Mutating a minibinder against a PilZ domain-containing protein

The target is a PilZ domain-containing protein from Terrihabitans.

Target sequence: MDPADNKRRSPRMRTMKGASVILPGSASAFSCVMRNLSEHGALVELPSTIGIPGAVILQTQDGTLNRHCRVVWRTEVRLGLEFTD

Starting minibinder: MPSIREIKRRLARLLEEELRRRGFSPSFVRKIVRAFESFSDSLIERILDSAREGDEDSVTFFLFIDFIRVSSDRRRIKRAVRIAIRIAKAAVSQ

Here is the predicted structure of the unmutated complex.
Amino acid sequence: MDPADNKRRSPRMRTMKGASVILPGSASAFSCVMRNLSEHGALVELPSTIGIPGAVILQTQDGTLNRHCRVVWRTEVRLGLEFTD
Amino acid sequence: MPSIREIKRRLARLLEEELRRRGFSPSFVRKIVRAFESFSDSLIERILDSAREGDEDSVTFFLFIDFIRVSSDRRRIKRAVRIAIRIAKAAVSQ
């Protein structure tokens, strides 16, 4: 993918990284996409938020993020995560 | 054309006025408005761009993740965020 093409039509910064939502105390992990990142949290998208508890671990596939989170809002397919660690 | 900093000031005034009109306490209004005023110019740009694109979930995220630090009353924070979302959407519709 050509970095110059990314800059021509979308000058604003976006976070579209593959990630996993990991359920503490179980082996369960759910693939997601991290759509936004801020100092205090992240917005992630999953196929479904059904069954995701109020406390999760967010890990990016590139290894740059590994944070304990609290779910502070949700839709059917998105979670607003607050970093707690 | 107004600068992003001027737009932020206008949105902060609109937010303050609407929160007061809706009956939020003066101390809560001051704390929310201070949090909004502390947003960087780039964050305001991202909020407005998200609103232009109809990406309300991103607008909600950017506002909520900072506003929840103002109070543990999540219901009150949700109400304040809904007001801020409406103001942001109105600003990009002009």

Every structure and every effect on binding described here comes from computation rather than measurement.

What does F61M do to the starting design, our first baseline? Binder Phe61, on helix 4, packs against target Asn36, Ser38, Gly41, Ala42 and Leu43. Prediction: The candidate binds far worse. It cannot be placed confidently on the target, perhaps because flexible methionine is a poor substitute for a broad, flat ring.

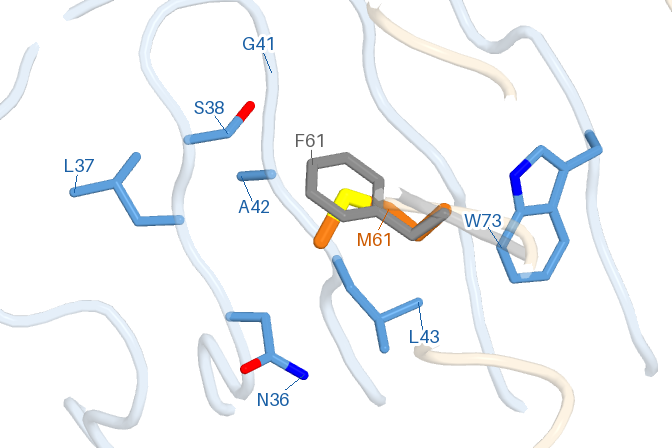
F61M near target Asn36, Ser38 and Leu43, with the old side chain gray, the new one orange and target residues blue. Throughout, dashed lines are the polar contacts of just the one model drawn; some don't hold up in repeat predictions, and the text doesn't count them.

How about E53K/F61H/R69L? Besides Phe61, this replaces binder Glu53, which forms a salt bridge with target Arg12, and binder Arg69, which rests on target His40. Prediction: Binding is much worse, and no reliable pose emerges. Lysine could repel Arg12, and histidine is smaller and more polar than phenylalanine, but the mutations' effects cannot be separated.

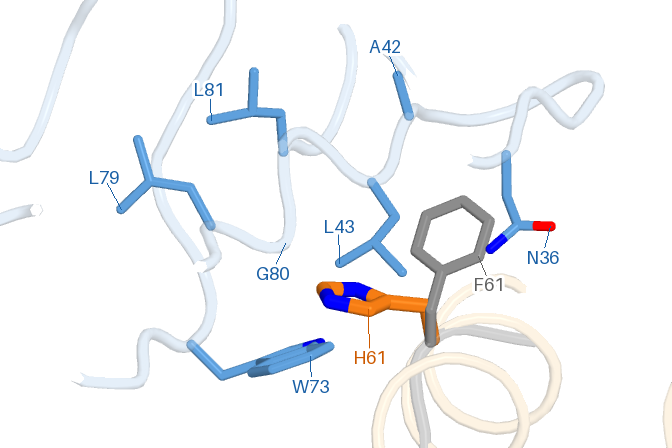
F61H laid onto the baseline's pose, near target Asn36, Leu43 and Trp73.

What happens with R69Y alone? Binder Arg69 lies against target His40 from helix 4. Prediction: This candidate also binds far worse. Tyr69 hydrogen-bonds to target Glu82 but no longer packs on His40. Arginine's flexible reach or its charge may suit this spot better.

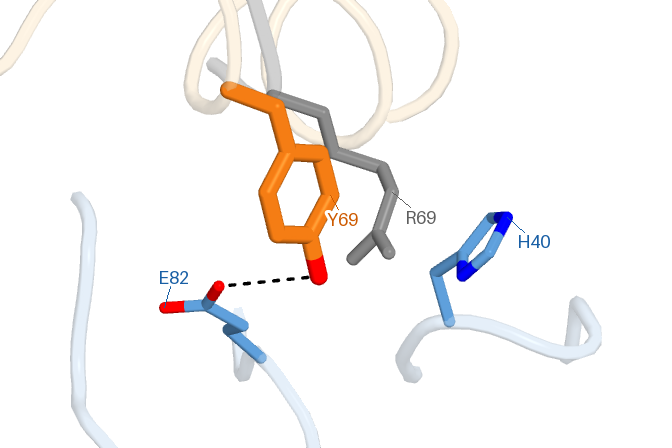
R69Y with target His40 and Glu82.

What is the effect of I68V? Binder Ile68, also on helix 4, packs against target Val72 and Glu82. Prediction: The candidate binds worse. Val68, one carbon smaller, only grazes Glu82, so lost packing is the likely cost.

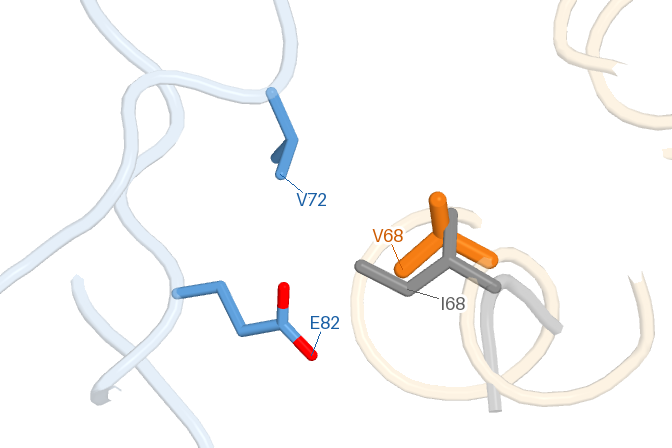
I68V with target Val72 and Glu82.

How does R46D/F64V/I68V/I85V compare? Binder Arg46, on helix 3, brushes target Met13 and Leu37. Binder Phe64 packs on target Val72 and Trp73, binder Ile68 on target Val72 and Glu82, and Ile85 in binder helix 5 has no lasting contact. Prediction: The combination binds better and becomes the baseline. Asp46 lightly touches target Arg9 and Ser10, Val64 only skims Val72 and Trp73, Val68 packs on Val72, and Val85 remains out of contact. An acid may suit the target's arginine-rich loop, though no single mutation can be credited. I68V was unfavorable alone, so its companions apparently offset or change its effect.

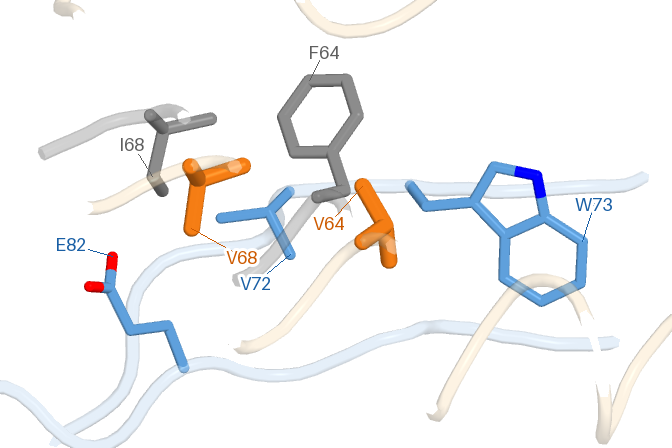
I68V and F64V with target Val72, Trp73 and Glu82.

What about S42N/S50D/S58F? On binder helix 3, Ser42 and Ser50 graze target Arg9 and Arg14, respectively, while Ser58 on helix 4 hydrogen-bonds to target Asn36. Prediction: Binding is far worse. Asn42 makes no stable contact, Asp50 forms salt bridges with target Arg12 and Arg14, and Phe58 packs on target Arg14, Arg35, Asn36 and Leu43. Binder Val64 also settles against target Trp73. These gains do not explain the drop; trading a small hydrogen-bonding serine for a bulky ring might.

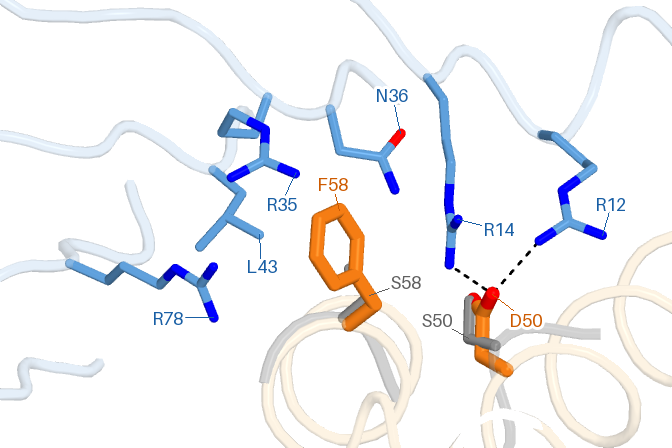
S58F and S50D with target Arg12, Arg14, Arg35, Asn36 and Leu43.

Does F67L make a difference? Binder Phe67 is on helix 4 but has no consistent contact with the target. Prediction: Binding is about the same, and the baseline stays. Leu67 makes no such contact either, so the swap probably leaves the interface alone.

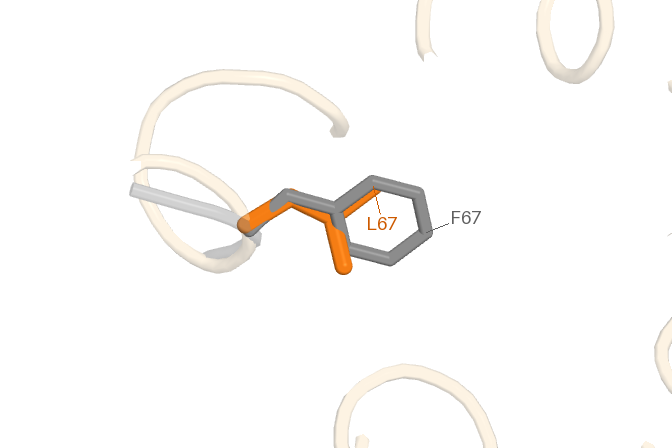
F67L, with no target residue close enough to draw.

What comes of D41A/S42N/E45V, all on binder helix 3? Asp41 has no steady contact, Ser42 brushes target Arg9, and Glu45 packs on target Arg8 and hydrogen-bonds to the Arg9 backbone. Prediction: The candidate binds about as well as the baseline and is not kept. Ala41 and Val45 stay clear of the target, while Asn42 grazes target Lys7. Glu45's contacts seem dispensable, perhaps because this end of the target is mobile.

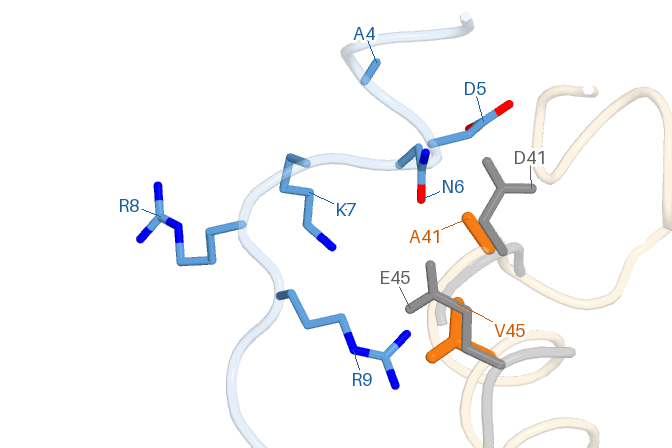
E45V and D41A near target Lys7, Arg8 and Arg9.

How does I65W fare? Binder Ile65, one helical turn from Phe61, packs against target His40, Gly41 and Glu82. Prediction: It binds much worse, with no trustworthy pose. Tryptophan is probably too large for a place where the helix lies close against a target glycine.

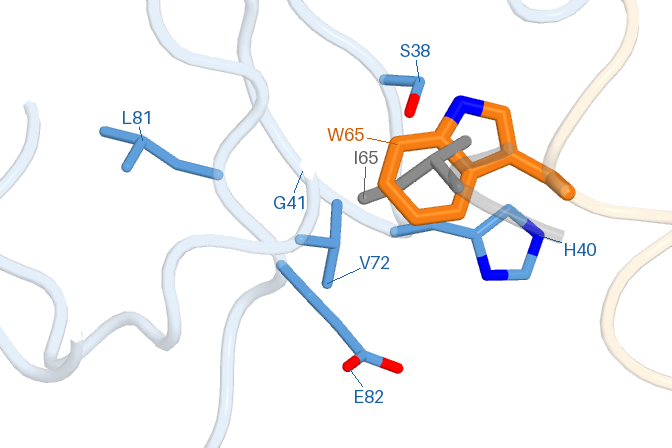
I65W with target His40, Gly41 and Glu82.

What if V64F restores the original residue? Binder Val64 makes only light contact with target Val72 and Trp73. Prediction: The reversal binds far worse. Phe64 packs on both residues, but binder Val68 loses its hold on Val72. The ring may keep that short neighbor from reaching the target. Valine is therefore favored at 64, at least in this baseline.

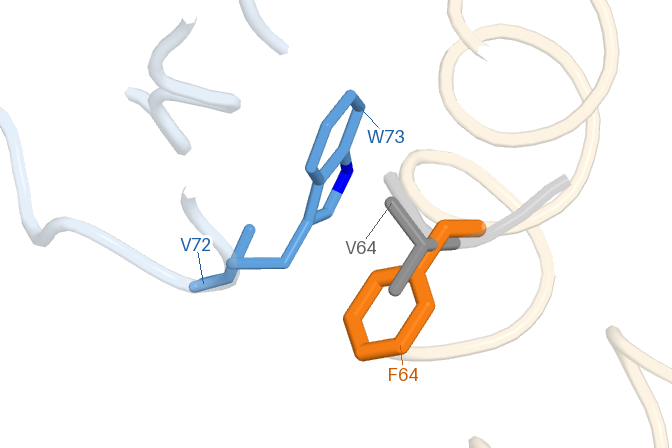
V64F with target Val72 and Trp73.

Where does D41L/S50E/D55E lead? Binder Asp41 has no regular contact, binder Ser50 grazes target Arg14, and Asp55, in the binder loop before helix 4, forms a salt bridge with target Arg78. Prediction: This candidate binds better, and all three mutations carry forward. Leu41 stays out of contact. Glu50 forms a salt bridge with Arg14 and a hydrogen bond to target Asn36, while Glu55 pairs with target Arg35 instead of Arg78. Glutamate's reach plausibly suits these arginines, although the gain belongs to the set.

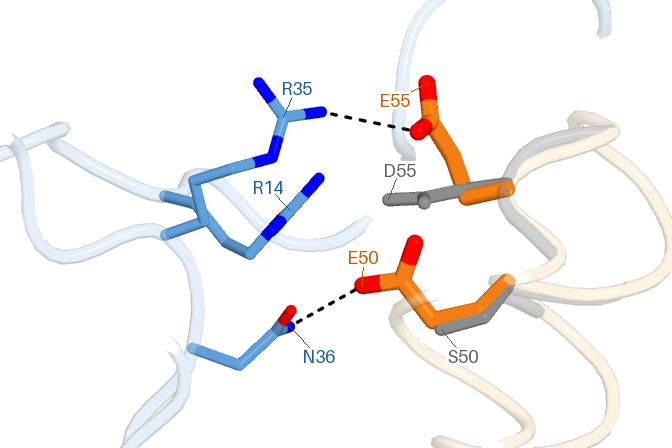
S50E and D55E with target Arg14, Arg35 and Asn36, the old binder laid onto the new pose.

What does E45D/E50Y/R69I bring? In this baseline, binder Glu45 has no steady contact, binder Glu50 engages target Arg14 and Asn36, and binder Arg69 lightly touches target His40 and Glu82. Prediction: Binding is far worse. Asp45 gains a salt bridge with target Arg8, and Tyr50 keeps the Asn36 hydrogen bond but merely packs on Arg14. Ile69 falls out of contact, and binder Phe61 stops packing on target Ser38. Any of these losses could contribute.

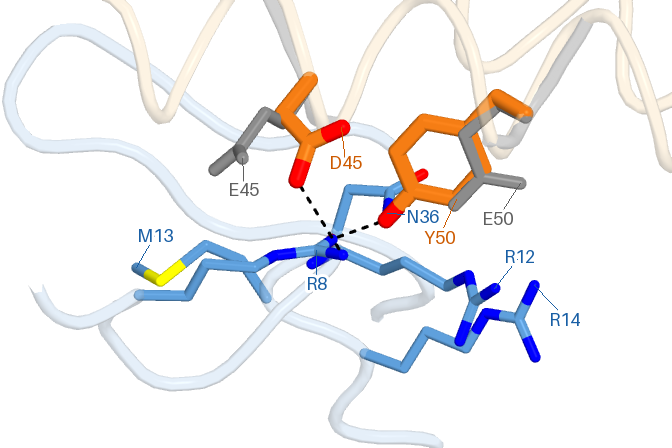
E50Y and E45D with target Arg8, Arg14 and Asn36, the old binder laid onto the new pose.

How about K31R/F61A/D66K? Lys31 on binder helix 2 makes no lasting contact, binder Phe61 covers the target patch from Asn36 to Leu43, and binder Asp66 brushes target His40. Prediction: The candidate binds much worse and has no dependable pose. Removing the ring is a likely cause, given F61M, but the other mutations may share the blame.

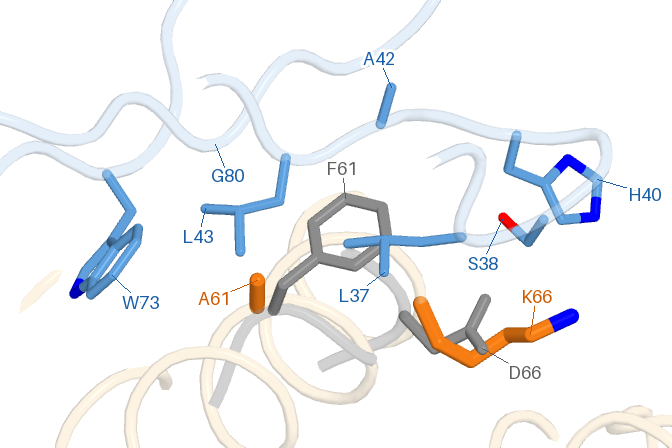
F61A and D66K near target Ser38, His40, Ala42 and Leu43.

What follows from D49T/E50D/E55I? Binder Asp49 grazes target Arg12, binder Glu50 engages target Arg14 and Asn36, and binder Glu55 pairs with target Arg35. Prediction: Binding is far worse, and the pose is uncertain. Removing two acids and shortening another probably weakens the match to the target's arginines.

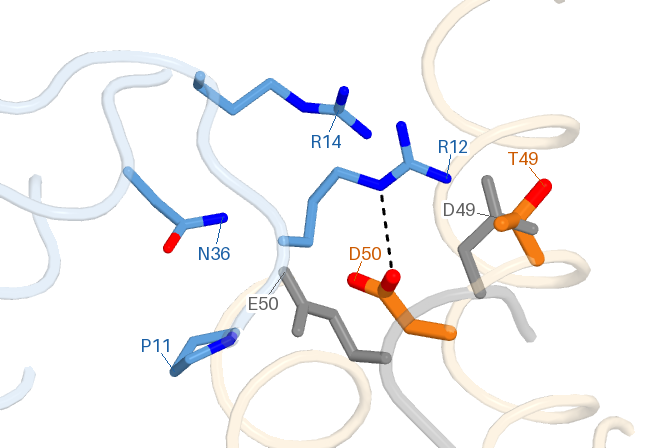
E50D and D49T with target Arg12, Arg14 and Asn36.

What does D57E change? Binder Asp57, early in helix 4, packs on target Trp73 and Arg78 and forms a salt bridge with the latter. Prediction: The candidate binds far worse. Glu57 keeps its Arg78 contacts but loses the packing on Trp73. Since the charge is unchanged, side-chain length seems to matter here.

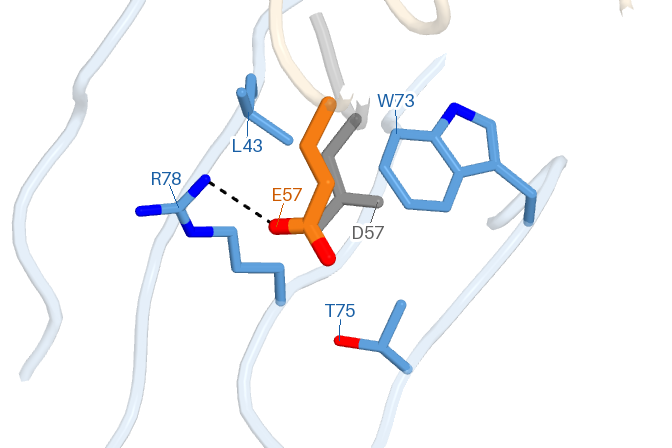
D57E with target Trp73 and Arg78.

And D66Y? Binder Asp66, on helix 4, makes only glancing contact with target His40. Prediction: It binds better and becomes the baseline. Tyr66 packs on His40 and hydrogen-bonds to target Glu39. A ring tipped with a hydroxyl appears to suit both residues, and it also removes a negative charge near Glu39.

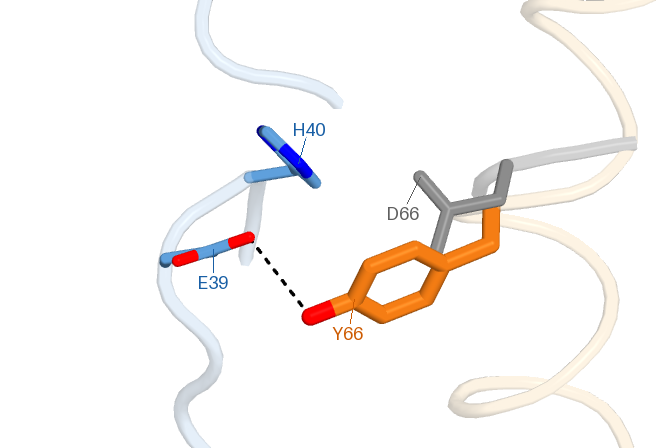
D66Y with target Glu39 and His40.

What is the effect of F61K? Binder Phe61 still packs on target Asn36, Ser38, Gly41, Ala42 and Leu43. Prediction: Binding is far worse, with no convincing placement. Like the other replacements tried here, lysine lacks the broad hydrophobic ring, and burying its charge would probably add to the cost.

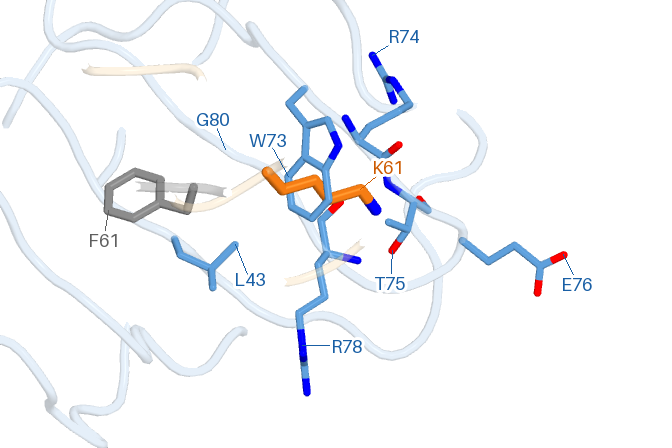
F61K laid onto the baseline's pose, near target Leu43, Trp73 and Arg78.

The best design carries D41L/R46D/S50E/D55E/F64V/D66Y/I68V/I85V. It has a confidently modelled interface and is predicted to bind far better than the starting design.

Final sequence: MPSIREIKRRLARLLEEELRRRGFSPSFVRKIVRAFESFSLSLIEDILDEAREGEEDSVTFFLVIYFVRVSSDRRRIKRAVRIAVRIAKAAVSQ

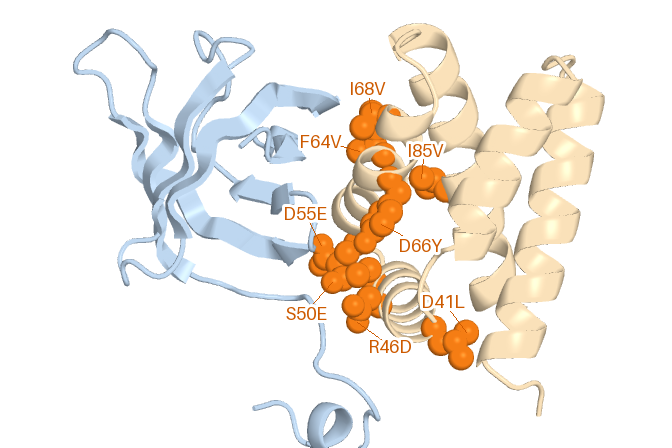
The whole final complex, with the target pale blue, the binder pale orange and side chains that differ from the start as orange spheres.

What does this target want from a binder? The predictions favor a closely fitted helix 4, with phenylalanine at binder position 61 covering the target's Asn36 to Leu43 patch and isoleucine at 65 against target His40, Gly41 and Glu82. Binder Tyr66 suits target Glu39 and His40, and binder Arg69 also rests on His40. The short binder Asp57 reaches both target Trp73 and Arg78, while valine at 64 seems to let binder Val68 meet target Val72. Binder Ser58 and Phe62 contact target Asn36, and binder Thr60 contacts Trp73, though none was tested alone.

Beside this helix, the predictions favor acids facing the target's arginines. In the final model, binder Asp46 and Asp49 pair with target Arg8, binder Glu50 and Glu53 with target Arg12 and Arg14, and binder Glu55 with target Arg14 and Arg35. That evidence comes from combined mutations, so it supports the pattern more than any one position.

The predictions argue against replacing binder Phe61 or Arg69, lengthening Asp57, stripping away the acids, or putting large rings at 64, 65 and possibly 58. Added contacts are not enough by themselves, since several candidates gain them and are still predicted to bind far worse.